Nanobody design against a Latescibacteria DUF721 domain protein

The target was a DUF721 domain-containing protein from unclassified Candidatus Latescibacteria.

Target sequence: MRESKGHPSSISELLRELISDLGIEKRLAETRVCQIWKEVVGEGLSRETAVVSIKRGRLFVKVRTPSWRNELTFLRSQIISKLNRRVGKKVVREIVFL

Starting nanobody, numbered sequentially along the chain: QVQLVESGGGLVQPGGSLRLSCAASGFTLSDFVLYWVRQAPGKGPEWLSHMWGDGGNIKYTDSVKGRFTISRDNAKNTLYLQMNSLKPDDTAVYYCVAIDYAGDDEPYWGQGTQVTVSS

All structures and binding effects described here were computed, not measured.

The first design combined W52->Y and N57->D in CDR2, and it tied with the starting nanobody on predicted affinity. Y52 kept the tryptophan's packing against target K89 and added a hydrogen bond to target E25. Binder N57 had only grazed target G88 and K89, whereas D57 put a negative charge near the acidic E25. A gain and a penalty may have cancelled, but neither mutation was tested alone. The starting sequence remained the running best.

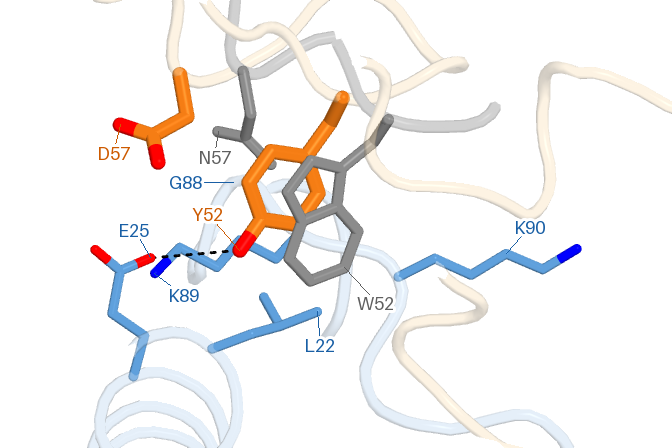
W52->Y and N57->D near target E25, G88 and K89, with old side chains in gray, new ones in orange and target residues in blue. Only one of the repeated predictions is pictured each time, with dashes for its possible hydrogen bonds; the discussion ignores those that don't recur across predictions.

In comparison to the running best, the binder carrying Y35->D in CDR1 and P107->I in CDR3 showed a predicted loss of affinity. Y35 had rested on target L18, and P107 on target L15 and I19. The variant could not be placed reliably, so its contacts were unknown. A charge against leucine and the loss of proline's rigidity were both plausible causes. The pair was dropped.

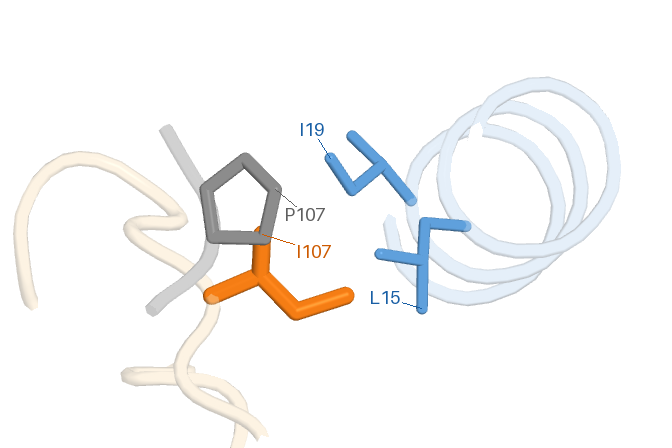
P107->I beside target L15 and I19.

W52->E probably left the binder holding the target less tightly, and was rejected. The tryptophan had lain against target K89, and the glutamate variant gave no trustworthy pose. Since tyrosine had been tolerated in the first design, this position seemed to want an aromatic face more than a charge complementary to lysine. Nearby target E25 may also have repelled the acid.

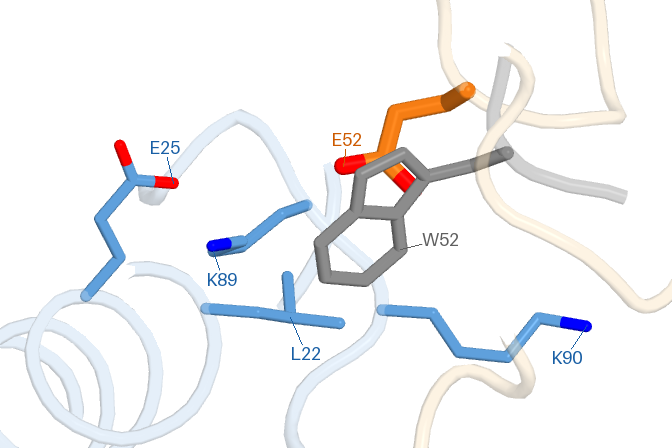
W52->E near target E25, K89 and K90.

Following Y101->V in CDR3, the complex showed essentially unchanged predicted binding. The tyrosine's packing on target L22 and K26 gave way to a backbone hydrogen bond with K26. Binder D31 also gained a backbone hydrogen bond to target R93, and binder W52 reached target V91. These gains may have offset the missing ring. Y101 was retained.

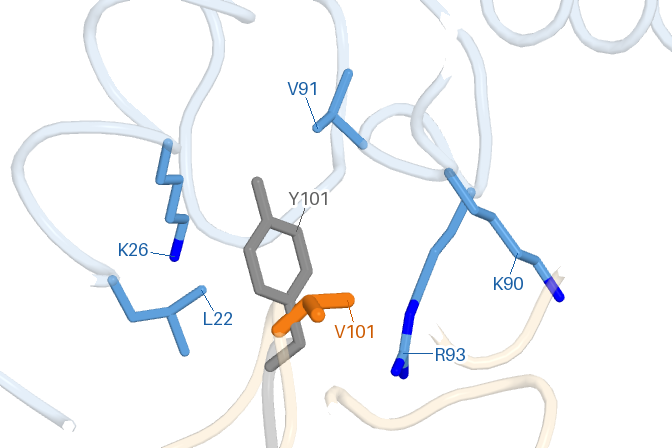
Y101->V with target L22, K26, V91 and R93.

Against the running best, the A102->G variant in CDR3 tied on predicted affinity and was not adopted. The alanine had only brushed target R56 and R93, so its methyl group probably contributed little. The variant's pose was uncertain, which limited any further reading.

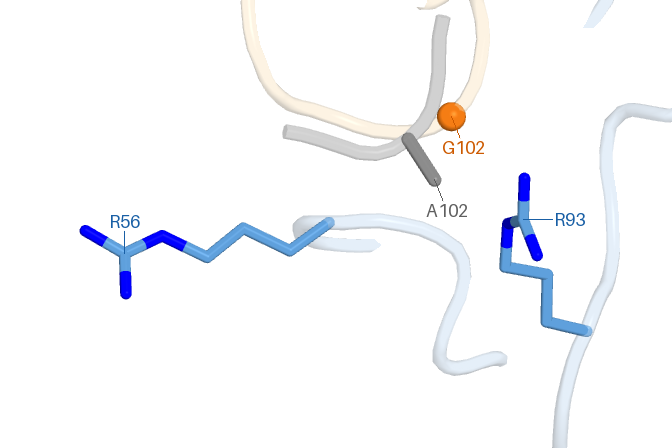
A102->G near target R56 and R93.

The binder carrying D105->S, also in CDR3, showed no clear change in predicted affinity relative to the running best. The aspartate had made marginal contact with target I19, and the serine made no lasting contact at all. Neither small polar side chain appeared to use this greasy surface, and D105 stayed.

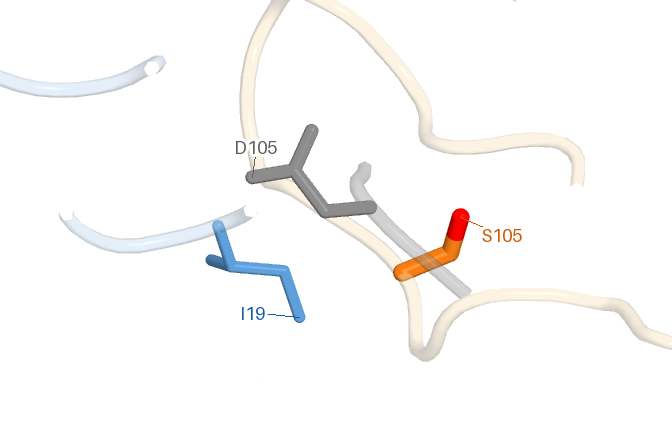
D105->S near target I19.

With I99->G in CDR3, the binder was expected to bind less tightly. The isoleucine had packed against L18, I19 and L22, a hydrophobic patch on a target helix. No reliable pose emerged for the variant, but glycine presumably left the patch uncovered and loosened the loop. The mutation was discarded.

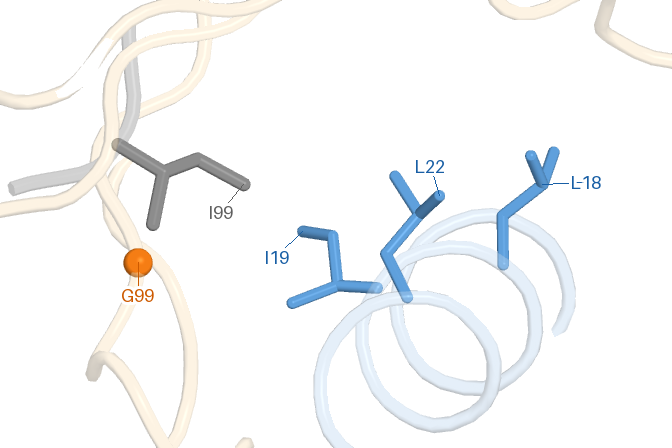
I99->G beside target L18, I19 and L22.

Following A102->I, the complex showed improved binding in the model. Where alanine had scarcely reached target R56 and R93, isoleucine packed against both, and its backbone formed a hydrogen bond with target K26. Arginine has a hydrocarbon stretch below its charged tip that can support a nonpolar neighbor. Glycine and alanine were probably both too short to exploit such surfaces. This design became the running best.

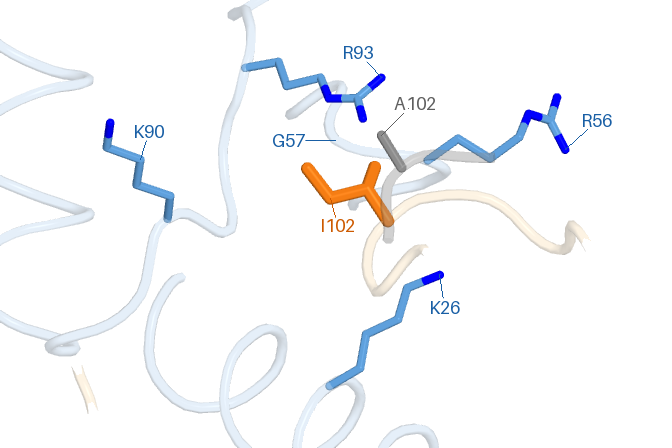
A102->I among target K26, R56, G57, K90 and R93.

Against the new running best, the I99->S variant lost heavily on predicted affinity and was set aside. Like glycine, serine removed the bulk that had covered target L18, I19 and L22, and again the binder could not be positioned with confidence. Together, the two substitutions suggested that position 99 needed a substantial hydrophobic side chain.

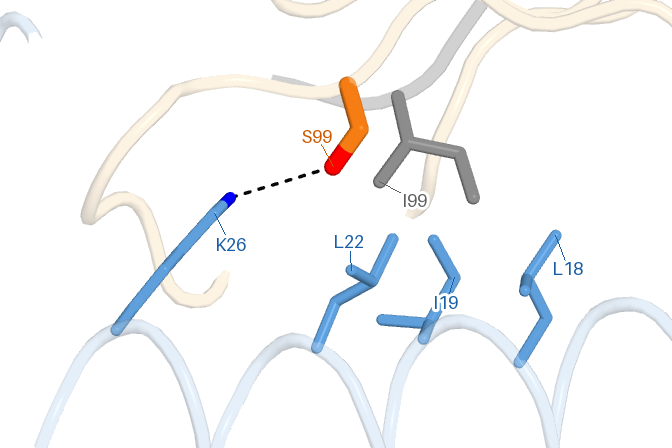
I99->S with target L18, I19, L22 and K26.

In comparison to the running best, the binder carrying G53->Q in CDR2 showed a predicted gain in affinity. The glycine had made no persistent contact. Glutamine packed against target K90 and hydrogen-bonded to its backbone, while neighboring binder W52 gained packing on target E25. A long, neutral hydrogen-bond donor seemed well suited to reaching this target loop. Q53 joined I102 in the running best.

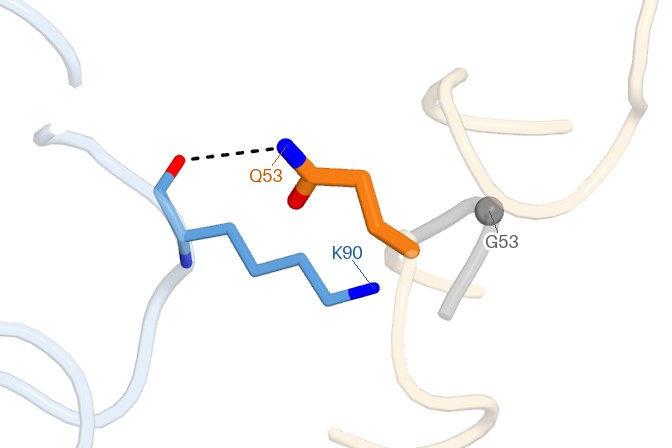
G53->Q beside target K90.

Together, Y101->F and D105->L probably left the binder holding the target much more tightly. F101 kept the tyrosine's packing on target L22, E25 and K26, and added packing on K89 and a backbone hydrogen bond to K26. D105 had by then formed a salt bridge with target R56, which L105 traded for packing on target I19, L22 and K26.

The surrounding contacts shifted too. Binder D31 gained a salt bridge with target K90, the I102 backbone paired with that of target G57, and the G103 backbone bonded to target K26. Binder I99 lost touch with target I19, and I102 with target R56 and V91. Fuller nonpolar coverage of the helix and a better-seated CDR3 plausibly outweighed those losses, although the credit could not be divided between the mutations. Both were carried forward.

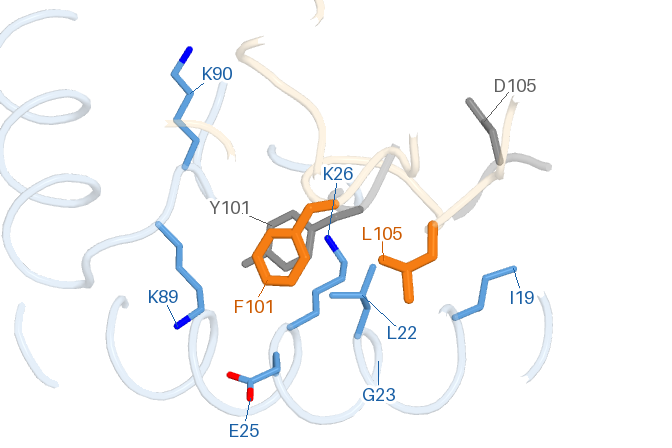
Y101->F and D105->L with target I19, L22, E25, K26 and K89.

Following V33->D in CDR1, the complex showed impaired predicted binding. The aspartate formed a salt bridge with target K89, but the valine's packing on target L22 disappeared. Binder Y35 and W52 also lost L22, and binder D31 lost its bridge to target K90. Binder I99 and I102 picked up some packing, yet an exposed ion pair was apparently poor compensation for disturbing the cluster around L22. V33 was kept.

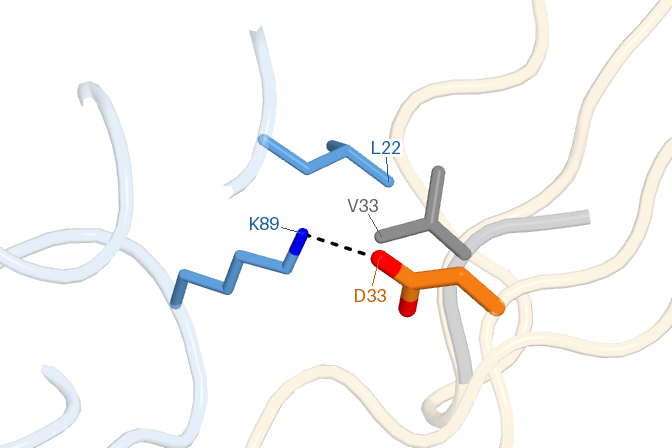
V33->D near target L22 and K89.

Against the running best, the Q53->E variant lost on predicted affinity and went no further. Despite its favorable charge, glutamate hardly met target K90, and the hydrogen bond to that residue's backbone was gone. Binder W52 also lost its packing on target E25, as did binder L105 on target K26. A carboxylate cannot donate a hydrogen bond, so the glutamine's amide was the likely source of its advantage.

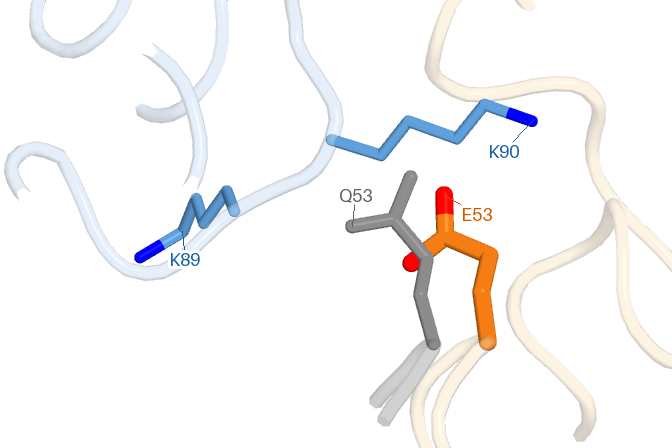
Q53->E near target K89 and K90.

Compared with the running best, the binder carrying Y35->V showed a large predicted loss of affinity. The tyrosine had packed on target L18 and L22, while valine only skimmed target L15 and L18. Binder H50 gained contact with L18, but binder P45, Q53 and D104 lost packing on target P8, K90 and R56, respectively. The position appeared to need the ring's reach as well as its nonpolar surface, which also fitted the earlier design containing Y35->D. The tyrosine stayed.

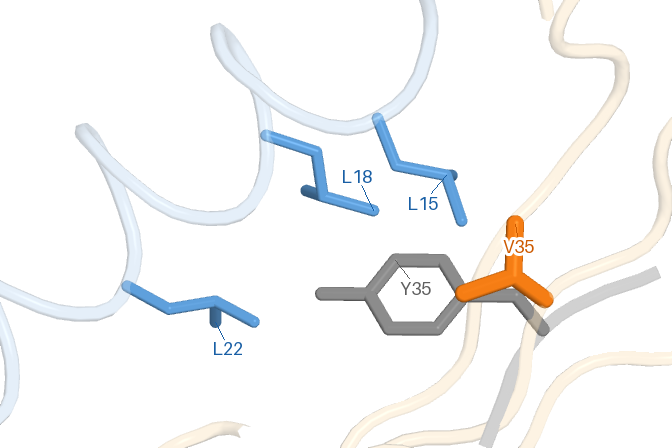
Y35->V with target L15, L18 and L22.

Q53->P was predicted to leave the binder less tightly bound. Proline kept neither the packing on target K90 nor the hydrogen bond to its backbone. Binder W52 lost target E25, binder D104 lost target R56, and the backbone pairing of binder I102 with target G57 broke. Like glycine and glutamate, proline offered no side-chain donor, and its rigidity may have reshaped CDR2. Q53 was retained.

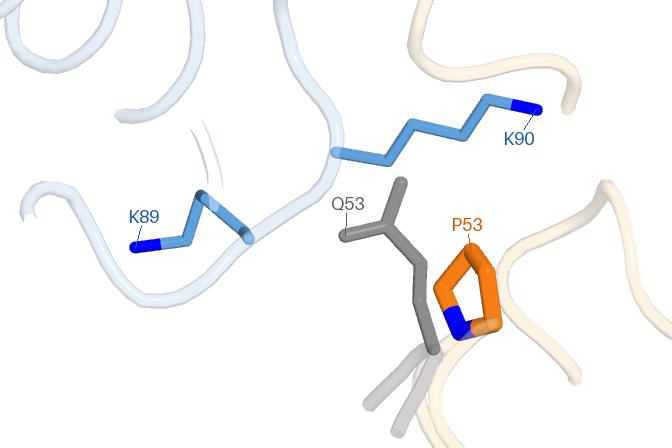
Q53->P near target K89 and K90.

Following D100->L and G103->R in CDR3, the modelled complex showed impaired binding. D100 had only grazed target R93, and L100 found no stable partner. R103 kept the glycine's backbone hydrogen bond to target K26 and packed on R93, but brought positive charge close to target R56 and R93. Binder I102 lost its backbone bond to K26, though it gained packing on target V91, as did binder I99 on target L18. Repulsion was a reasonable suspect, but the effect of D100->L was not isolated. Neither mutation was kept.

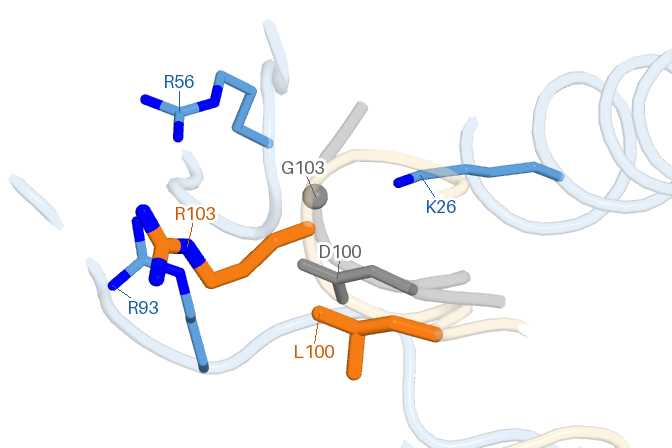
G103->R and D100->L near target K26, R56 and R93.

The best design overall carried G53->Q, Y101->F, A102->I and D105->L. It was predicted to bind far better than the starting nanobody, with a confidently modelled interface.

Final sequence: QVQLVESGGGLVQPGGSLRLSCAASGFTLSDFVLYWVRQAPGKGPEWLSHMWQDGGNIKYTDSVKGRFTISRDNAKNTLYLQMNSLKPDDTAVYYCVAIDFIGDLEPYWGQGTQVTVSS

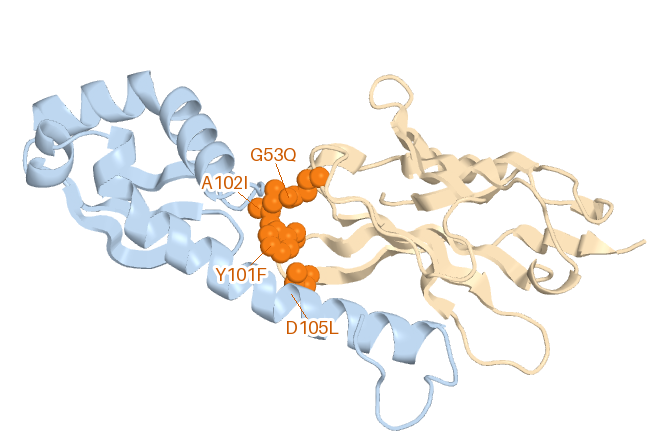
The final complex, with the target in pale blue, the binder in pale orange and the mutated side chains as orange spheres.

The predictions favored, above all, nonpolar coverage of the target's helical face from I11 to L22. Binder V33, Y35 and I99 converged on target L22, with a large ring preferred at 35 and hydrophobic side chains at 33 and 99. F101 and L105, favored as a pair, extended that coverage toward target K26. Binder V37, P45, Y95, V97, P107 and W109 covered the stretch from target P8 to I19, though none was tested individually.

Along the target's basic loops, the models favored an aromatic residue at binder position 52 against K89, a neutral donor at 53 for the K90 backbone, and a bulky aliphatic residue at 102 against K90 and R93. CDR3 backbone hydrogen bonds to target K26 and G57 and the salt bridge from binder D31 to target K90 accompanied the best design. The predictions argued against shrinking binder residues 35 or 99, placing proline at 53, or introducing acids at 33, 52 or 53 despite the nearby lysines. More tentatively, they also disfavored positive charge beside target R56 and R93.